# Minibinder mutations against a YraN family protein

The target was a YraN family protein from Methanomicrobiales archaeon HGW-Methanomicrobiales-4: MTAGPEYLNRRAAGYIARDLLIKQGFEVVRVAERHSTTRTGFHLIAWNDQSGVIFIRVRGSRIRRTSCSLQEELSLLCAHVLTRRYPGELQYWVRDGDTWTRYRIYAGGAVRIPEAGSDIR

The starting design was a 94-residue minibinder: HELTEEEKKQIQLRALEAELADMLESRKEKKILLDRFLRSLKRRLREAKASGASKGKIRAAADAVEEATEMIAEYFQMMDRDIAEVRRQIRALQ

Predicted complex (target, then binder):
Amino acid sequence: MTAGPEYLNRRAAGYIARDLLIKQGFEVVRVAERHSTTRTGFHLIAWNDQSGVIFIRVRGSRIRRTSCSLQEELSLLCAHVLTRRYPGELQYWVRDGDTWTRYRIYAGGAVRIPEAGSDIR
Amino acid sequence: HELTEEEKKQIQLRALEAELADMLESRKEKKILLDRFLRSLKRRLREAKASGASKGKIRAAADAVEEATEMIAEYFQMMDRDIAEVRRQIRALQ
């Protein structure tokens, strides 16, 4: 029932990300995960008729101790894409305070998506 | 003042039952949303065929439907395993 700080942080960031995407015109489903079963590689599916499909893994605000570093998680996501095709683009959204750093994940690595700015605040 | 073992058990049982109810509600909501997602991909495939899109574009749209179908099935399999585990925990307390 009660989960650790890392999970709660990520869950909160996930709801914020969902709301931002809805405001941008996406339909969104948050795929729930239990503390011990984070095996999907993503937390949100967002889609619309114009932009296609985005799969998003969310990392919550930094806490003093985490189970996996940012660099480790990026590497795992790139490896994940090598072994599993997604019917859309995989992105990794990292929240820090009220800001987001976003990455596009592909088999050869991760590319930071430039800040659009206004909609993430 | 001090909780008995039976009272502790009943508190845990009620918590697990609430968790199960939440999981089943979530499952219903996710089914609706993921069916909608899959329908949107199927619509894109139909539109690509109707508009005379290239063979490559039609193939990509068809692959997306197939991949999403598999992914959604896996997601519900995992969710159903979690639900079964909570049901087992409830049974163990009864």

The site spanned target strands bearing V29, I45, W47, V53 and F55, and loops including R34–S36 and R84–P87. The binder's first helix laid L33, L34 and F37 against the strands, while its second ran past the loops. All structures and changes in binding described here came from prediction, not measurement. Each variant was built on the best design so far, the incumbent, and compared with it.

## L41Q and E74D

The variant with L41Q and E74D came out far behind the starting design in the prediction. In the second helix, E74 had formed a salt bridge with target R84, whereas the shorter aspartate found no steady partner. Q41, in the first helix, only grazed target V53 and P87, and binder M71 lost its packing on target Y86. Either the missing bridge or the new polar group beside nonpolar residues could have been responsible.

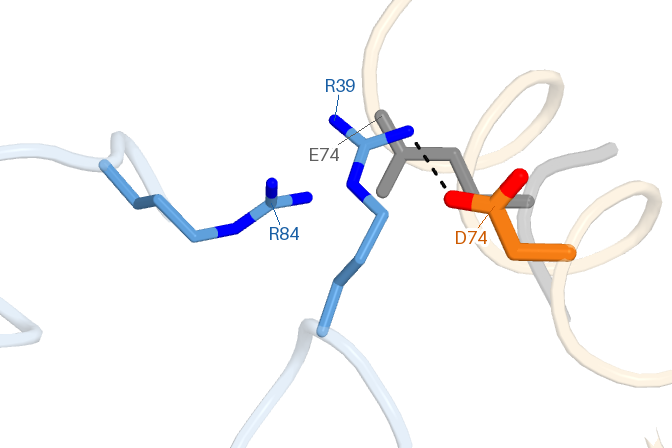
E74D near target R39 and R84, with the old side chain in gray, the new one in orange and target residues in blue. These views use one predicted model apiece and draw its polar contacts as dashes; the text goes by what most predictions agree on, which may be fewer bonds.

## K30Q

K30Q fell behind in the prediction. Glutamine kept the lysine's hydrogen bond to the backbone of target R30 and added packing on target V31, while binder R44 gained a bond to the backbone of target S51. These contacts did not explain the setback.

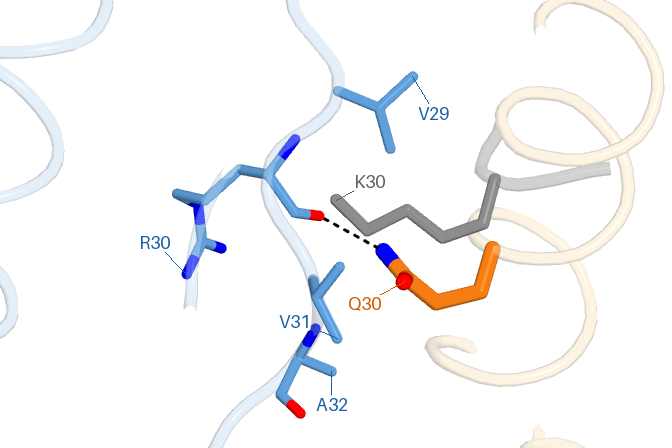
K30Q with target V29, R30, V31 and A32.

## D82Y

The prediction put D82Y ahead, and it became the incumbent. The aspartate, late in the second helix, had scarcely reached target R34, but tyrosine packed on target H35. Its larger side chain probably covered loop surface that had gone unused.

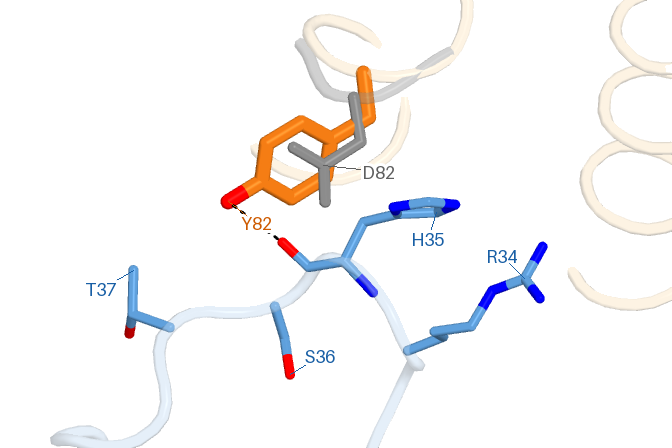
D82Y beside target R34, H35, S36 and T37.

## A64D

A64D came out ahead in the prediction and was carried forward. Aspartate kept the alanine's packing on target P87 and added a salt bridge to target R85. That arginine also gained a backbone hydrogen bond from binder A60 and packing from binder D63, while binder E67 switched its salt bridge from R85 to target R84. An extra acid plausibly suited a loop with adjacent arginines.

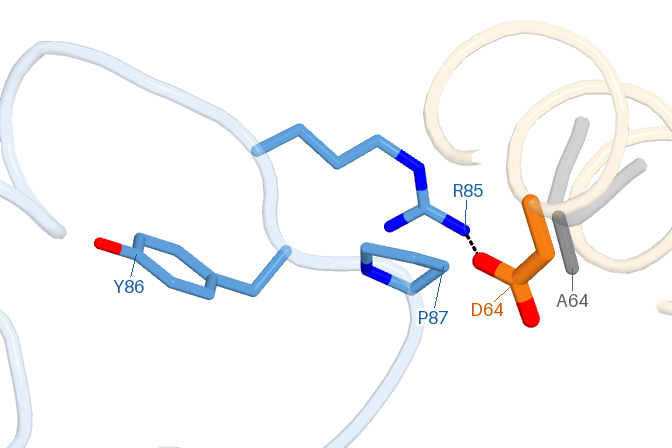
A64D against target R85, Y86 and P87.

## K30E and R44K

Together, K30E and R44K landed far behind in the prediction, and no reliable binding pose emerged. In the incumbent, K30 and R44 had hydrogen-bonded to the target backbone at R30 and N48 respectively, and R44 had also packed on target G52. Disturbing both links may have unsettled the first helix, but the pair could not show which mutation mattered.

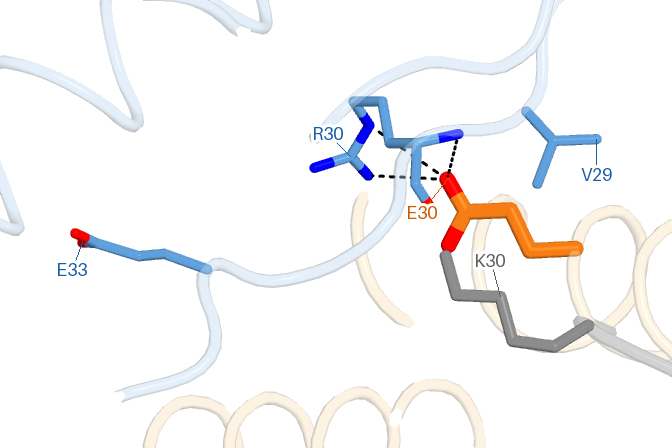
K30E near target V29, R30 and E33.

## E67L and M71I

With E67L and M71I, the design moved ahead in the prediction and became the new incumbent. L67 packed on target R85 and P87, giving up the glutamate's contacts with target R84. I71 also left R84 but kept the methionine's packing on target F42, F55, Y86 and P87. Binder L41 now reached P87 as well.

The gain came even though target R85 lost its salt bridge to binder D64 and its contacts with binder A60 and D63. Nonpolar packing around the proline seems to have outweighed those interactions, though neither mutation could be credited alone.

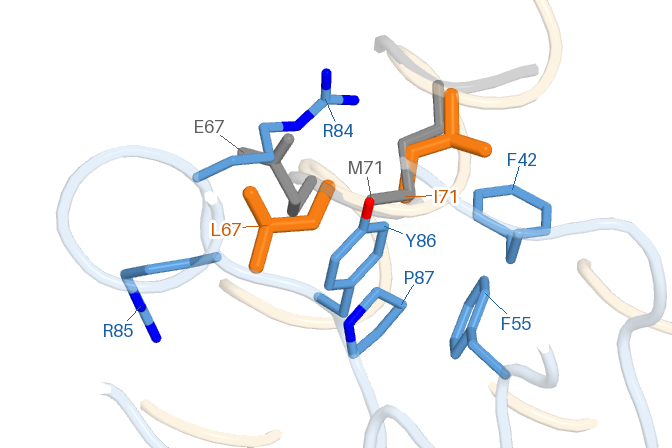
E67L and M71I with target F42, F55 and R84–P87.

## L41I

L41I finished about level in the prediction, so the incumbent stayed. Leucine had packed on target P87, whereas isoleucine only brushed target V53. Binder L34 lost target V31, and binder F37 lost target F55. Keeping a similarly sized hydrophobic residue apparently mattered more than those particular contacts.

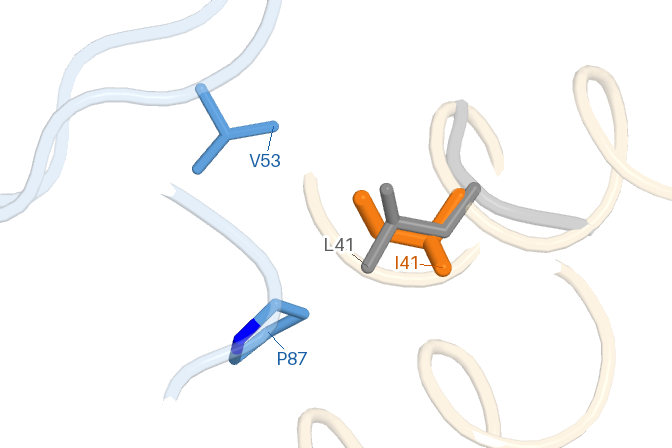
L41I near target V53 and P87.

## R44K and Y82D

The combination of R44K and Y82D trailed the incumbent in the prediction. Lysine lost the arginine's hydrogen bond to target N48 and lay only loosely against N48 and G52. D82 packed on and hydrogen-bonded to target H35 but lacked the tyrosine's contact with target M1. Binder L34 also slipped off target V31. The result fitted the earlier gain from tyrosine, although the lysine might have contributed.

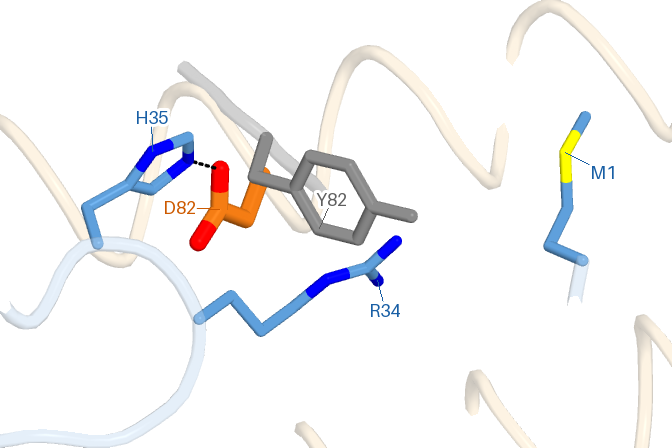
Y82D with target M1, R34 and H35.

## F37V and I71S

F37V with I71S came out far behind, with no dependable pose in the prediction. F37 had rested on target I45, W47, V53 and F55, and I71 on target F42, F55, Y86 and P87. Shrinking both, and making one polar, probably hollowed out the hydrophobic center of the interface. Their separate effects remained unknown.

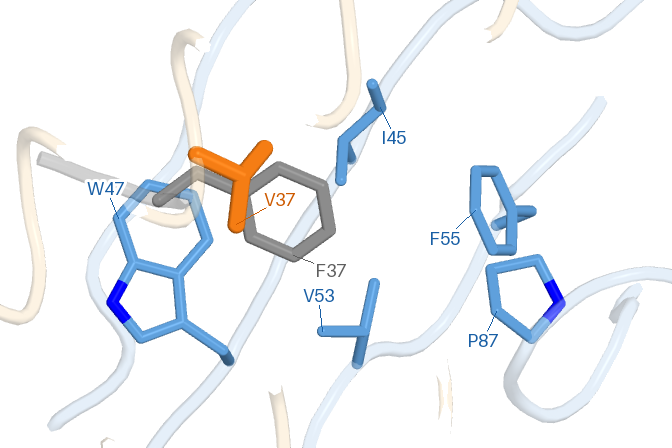
F37V among target I45, W47, V53, F55 and P87.

## R44K and Y82L

Pairing R44K with Y82L left the design roughly even in the prediction, and it was not adopted. K44 again made only glancing contacts, here with target N48, D49 and G52. L82 packed on target H35 without reaching M1. This variant differed from R44K with Y82D only at position 82, which suggested that a larger, nonpolar side chain suited H35 better than aspartate. The arginine's backbone bond appeared dispensable in this setting.

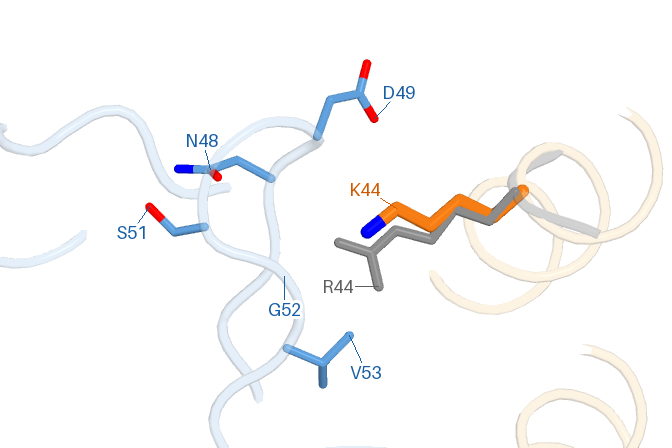
R44K near target N48, D49, S51, G52 and V53.

## I71Y

The prediction had I71Y about tied with the incumbent, which was retained. Tyrosine kept the packing on target F55 and Y86 and exchanged F42 and P87 for I45, while binder L41 lost target P87. The patch evidently had room for an aromatic ring, with the new packing perhaps offsetting the old.

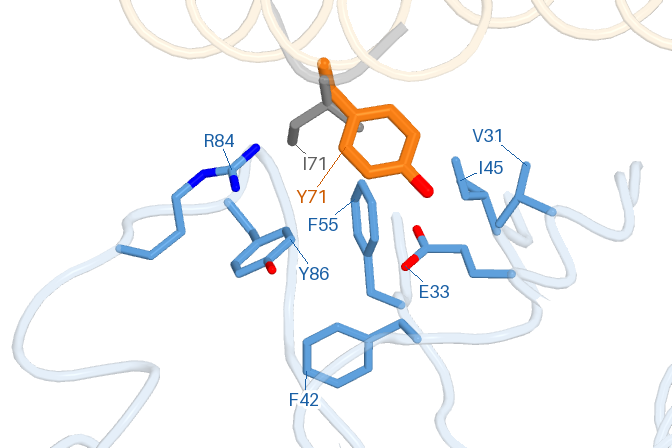
I71Y with target residues including F42, I45, F55 and Y86.

## L41K

L41K dropped far behind in the prediction and yielded no trustworthy pose. Leucine had packed on target P87, and lysine would have brought a charge to that nonpolar spot, probably at a high cost in lost contact with water. Alongside the tolerated isoleucine and the poor glutamine-containing variant, this pointed to a need for hydrophobicity at position 41.

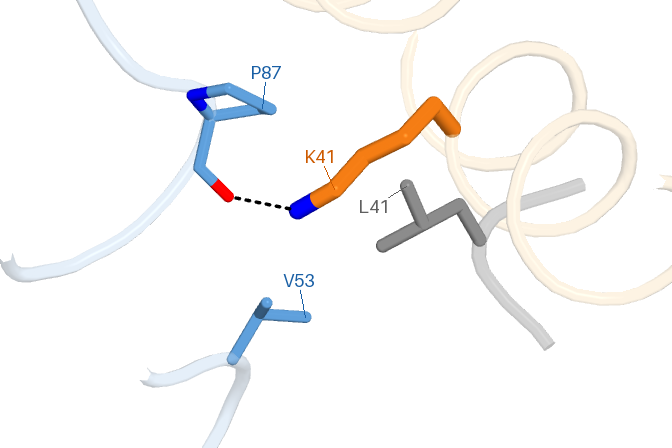
L41K beside target V53 and P87.

## K30D

In the prediction, K30D ended far behind. Aspartate lost the hydrogen bond to the backbone of target R30 and sat only loosely by target R30, V31 and A32. Binder R36 came off target W47, and binder L41 off target P87.

Lysine had placed a positive charge close to target R30, so an acid might have seemed a better match. Yet every variant replacing K30 fared worse, whether with a neutral or an acidic residue. Lysine's reach and positive charge may both have helped it engage the backbone.

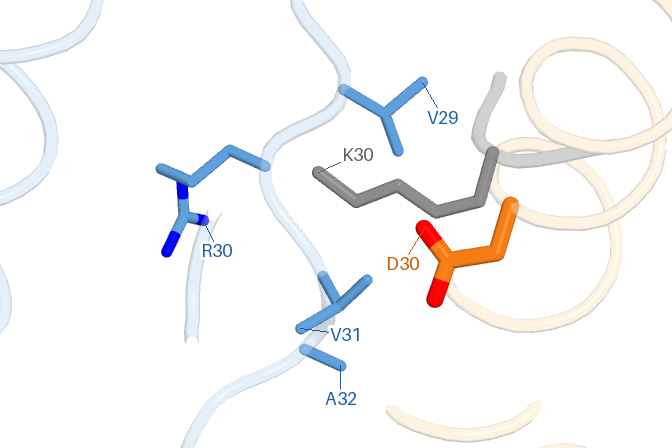
K30D with target V29, R30, V31 and A32.

## E74W

The E74W variant came out behind in the prediction. Tryptophan packed on target T40 in place of the salt bridge to target R84, and binder L34 lost target V31. As the aspartate had also failed to bridge to R84, the position seemed to favor an acid long enough to reach it.

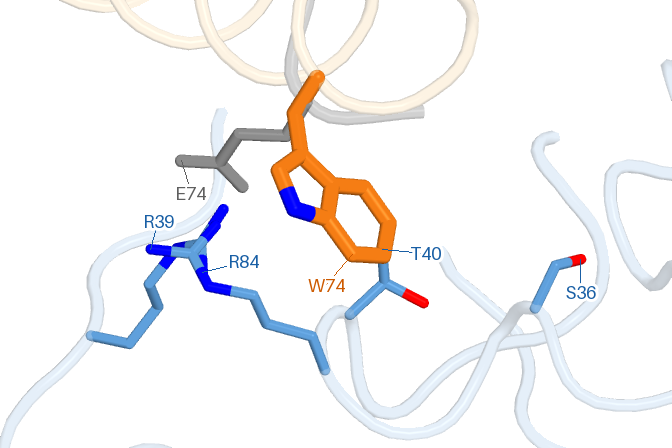
E74W near target S36, R39, T40 and R84.

## R43A

R43A was neither clearly ahead nor behind in the prediction, and the incumbent stood. Alanine removed the first helix's salt bridge to target D49 and made no lasting contact of its own. That bridge apparently contributed little, as is common for charge pairs exposed to water.

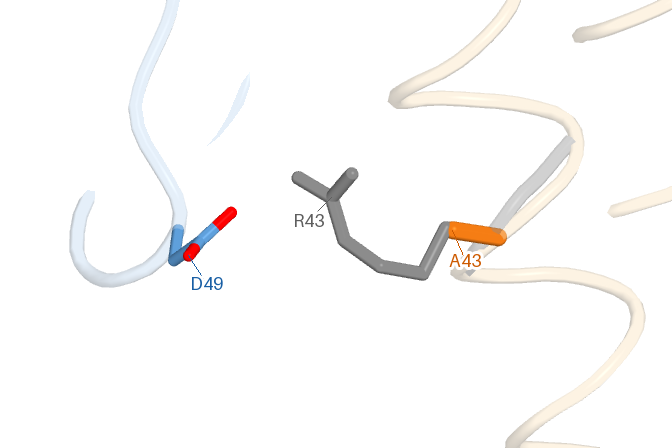
R43A opposite target D49.

## M23I and L33T

The prediction placed M23I with L33T behind the incumbent. I23 packed on target H35, which methionine had only skimmed, and T33 still packed on target V29. However, binder L34 lost V29, and binder R36 lost its packing on target E27 and W47. The smaller, more polar threonine may have loosened this stretch of the first helix, though its effect was not isolated.

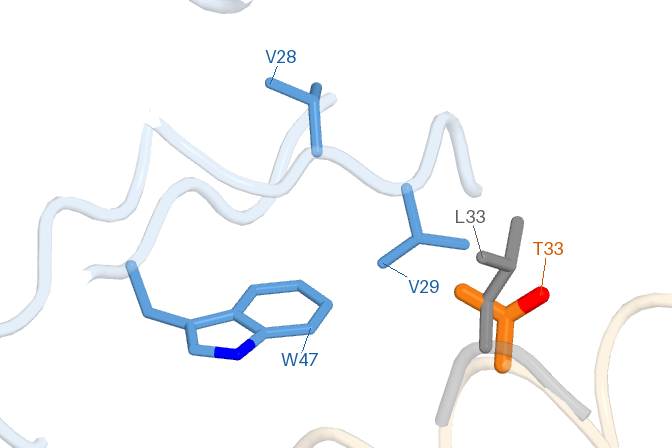
L33T with target V28, V29 and W47.

## E19D

E19D kept pace with the incumbent in the prediction without displacing it. In the incumbent, the glutamate had only brushed target M1 and R34, whereas aspartate formed a salt bridge with R34. As with position 43, a charge pair at the margin seemed to count for little.

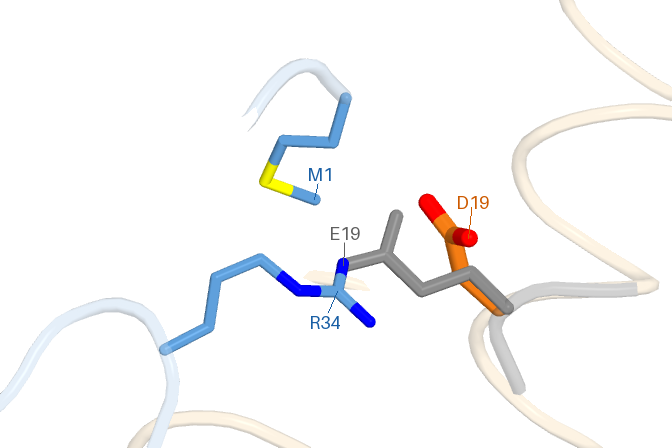
E19D near target M1 and R34.

## E85L

E85L made no appreciable difference in the prediction and was not kept. Neither side chain, late in the second helix, held a steady contact with the target, so the leucine presumably had nothing to pack against.

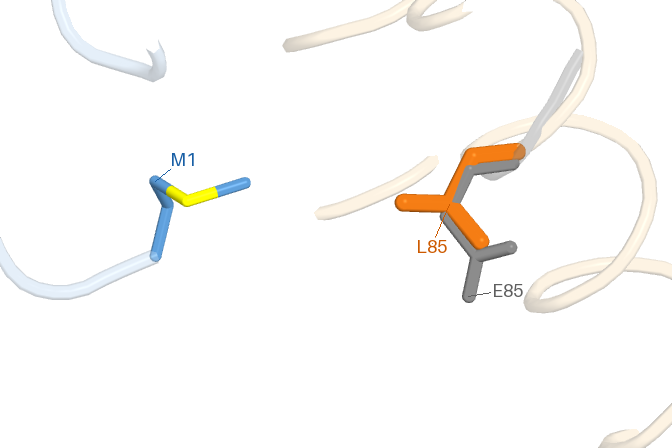
E85L with target M1.

## A68V

A68V finished far behind in the prediction. Valine packed on target P87, which alanine had scarcely touched, but binder L41 lost P87 and binder I71 lost target F42 and F55. The added bulk probably acted as a wedge, keeping its neighbors off the hydrophobic patch.

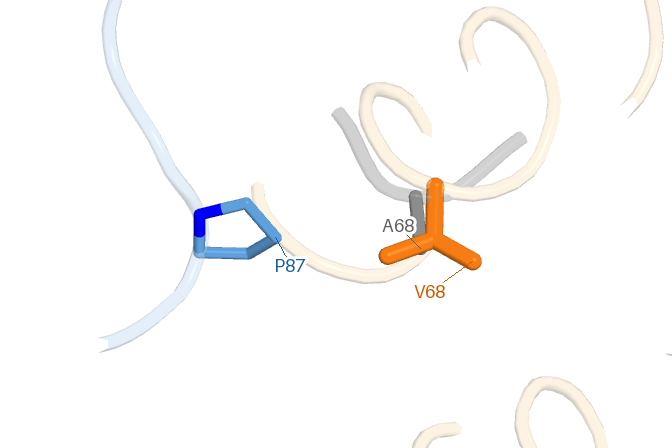
A68V next to target P87.

## The design with A64D, E67L, M71I and D82Y

The best design overall carried A64D, E67L, M71I and D82Y, all in the second helix. It came out far ahead of the start in the prediction, with a confidently modelled interface.

Its sequence was: HELTEEEKKQIQLRALEAELADMLESRKEKKILLDRFLRSLKRRLREAKASGASKGKIRAAADDVELATEIIAEYFQMMDRYIAEVRRQIRALQ

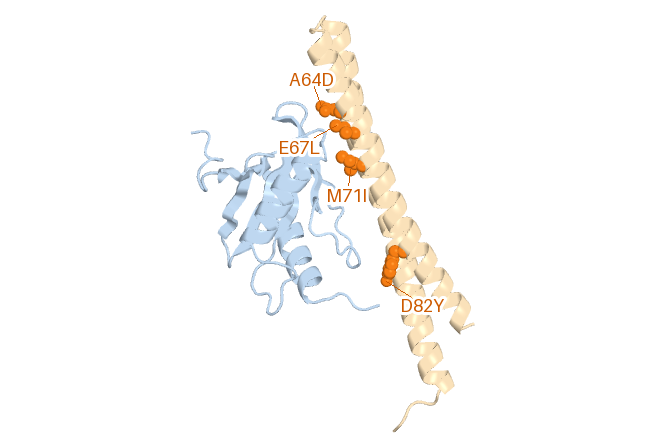
The final complex, with the target in pale blue, the binder in pale orange and the side chains that differ from the start as orange spheres.

## What the predictions favored for this target

The predictions favored a hydrophobic center covering target F42, I45, W47, V53, F55, Y86 and P87. The binder supplied it with phenylalanine at 37, leucine or isoleucine at 41, leucine at 67 and a substantial residue such as isoleucine or tyrosine at 71. Alanine at 68 appeared to leave these room to pack. Binder L33 and L34 extended the contact over target V29, and tyrosine or leucine at 82 suited target H35.

Among polar residues, the predictions favored lysine at 30 for the backbone of target R30 and glutamate at 74 for target R84. Aspartate at 64 helped when introduced, though its salt bridge did not persist. Salt bridges from positions 19 and 43 made little predicted difference.

The changes to avoid, on these predictions, were a charge at 41, an acid at 30, added bulk at 68, loss of the glutamate at 74, and shrinking 37 and 71 together. A new contact at the mutated position was a poor guide by itself, particularly when neighboring residues lost their packing.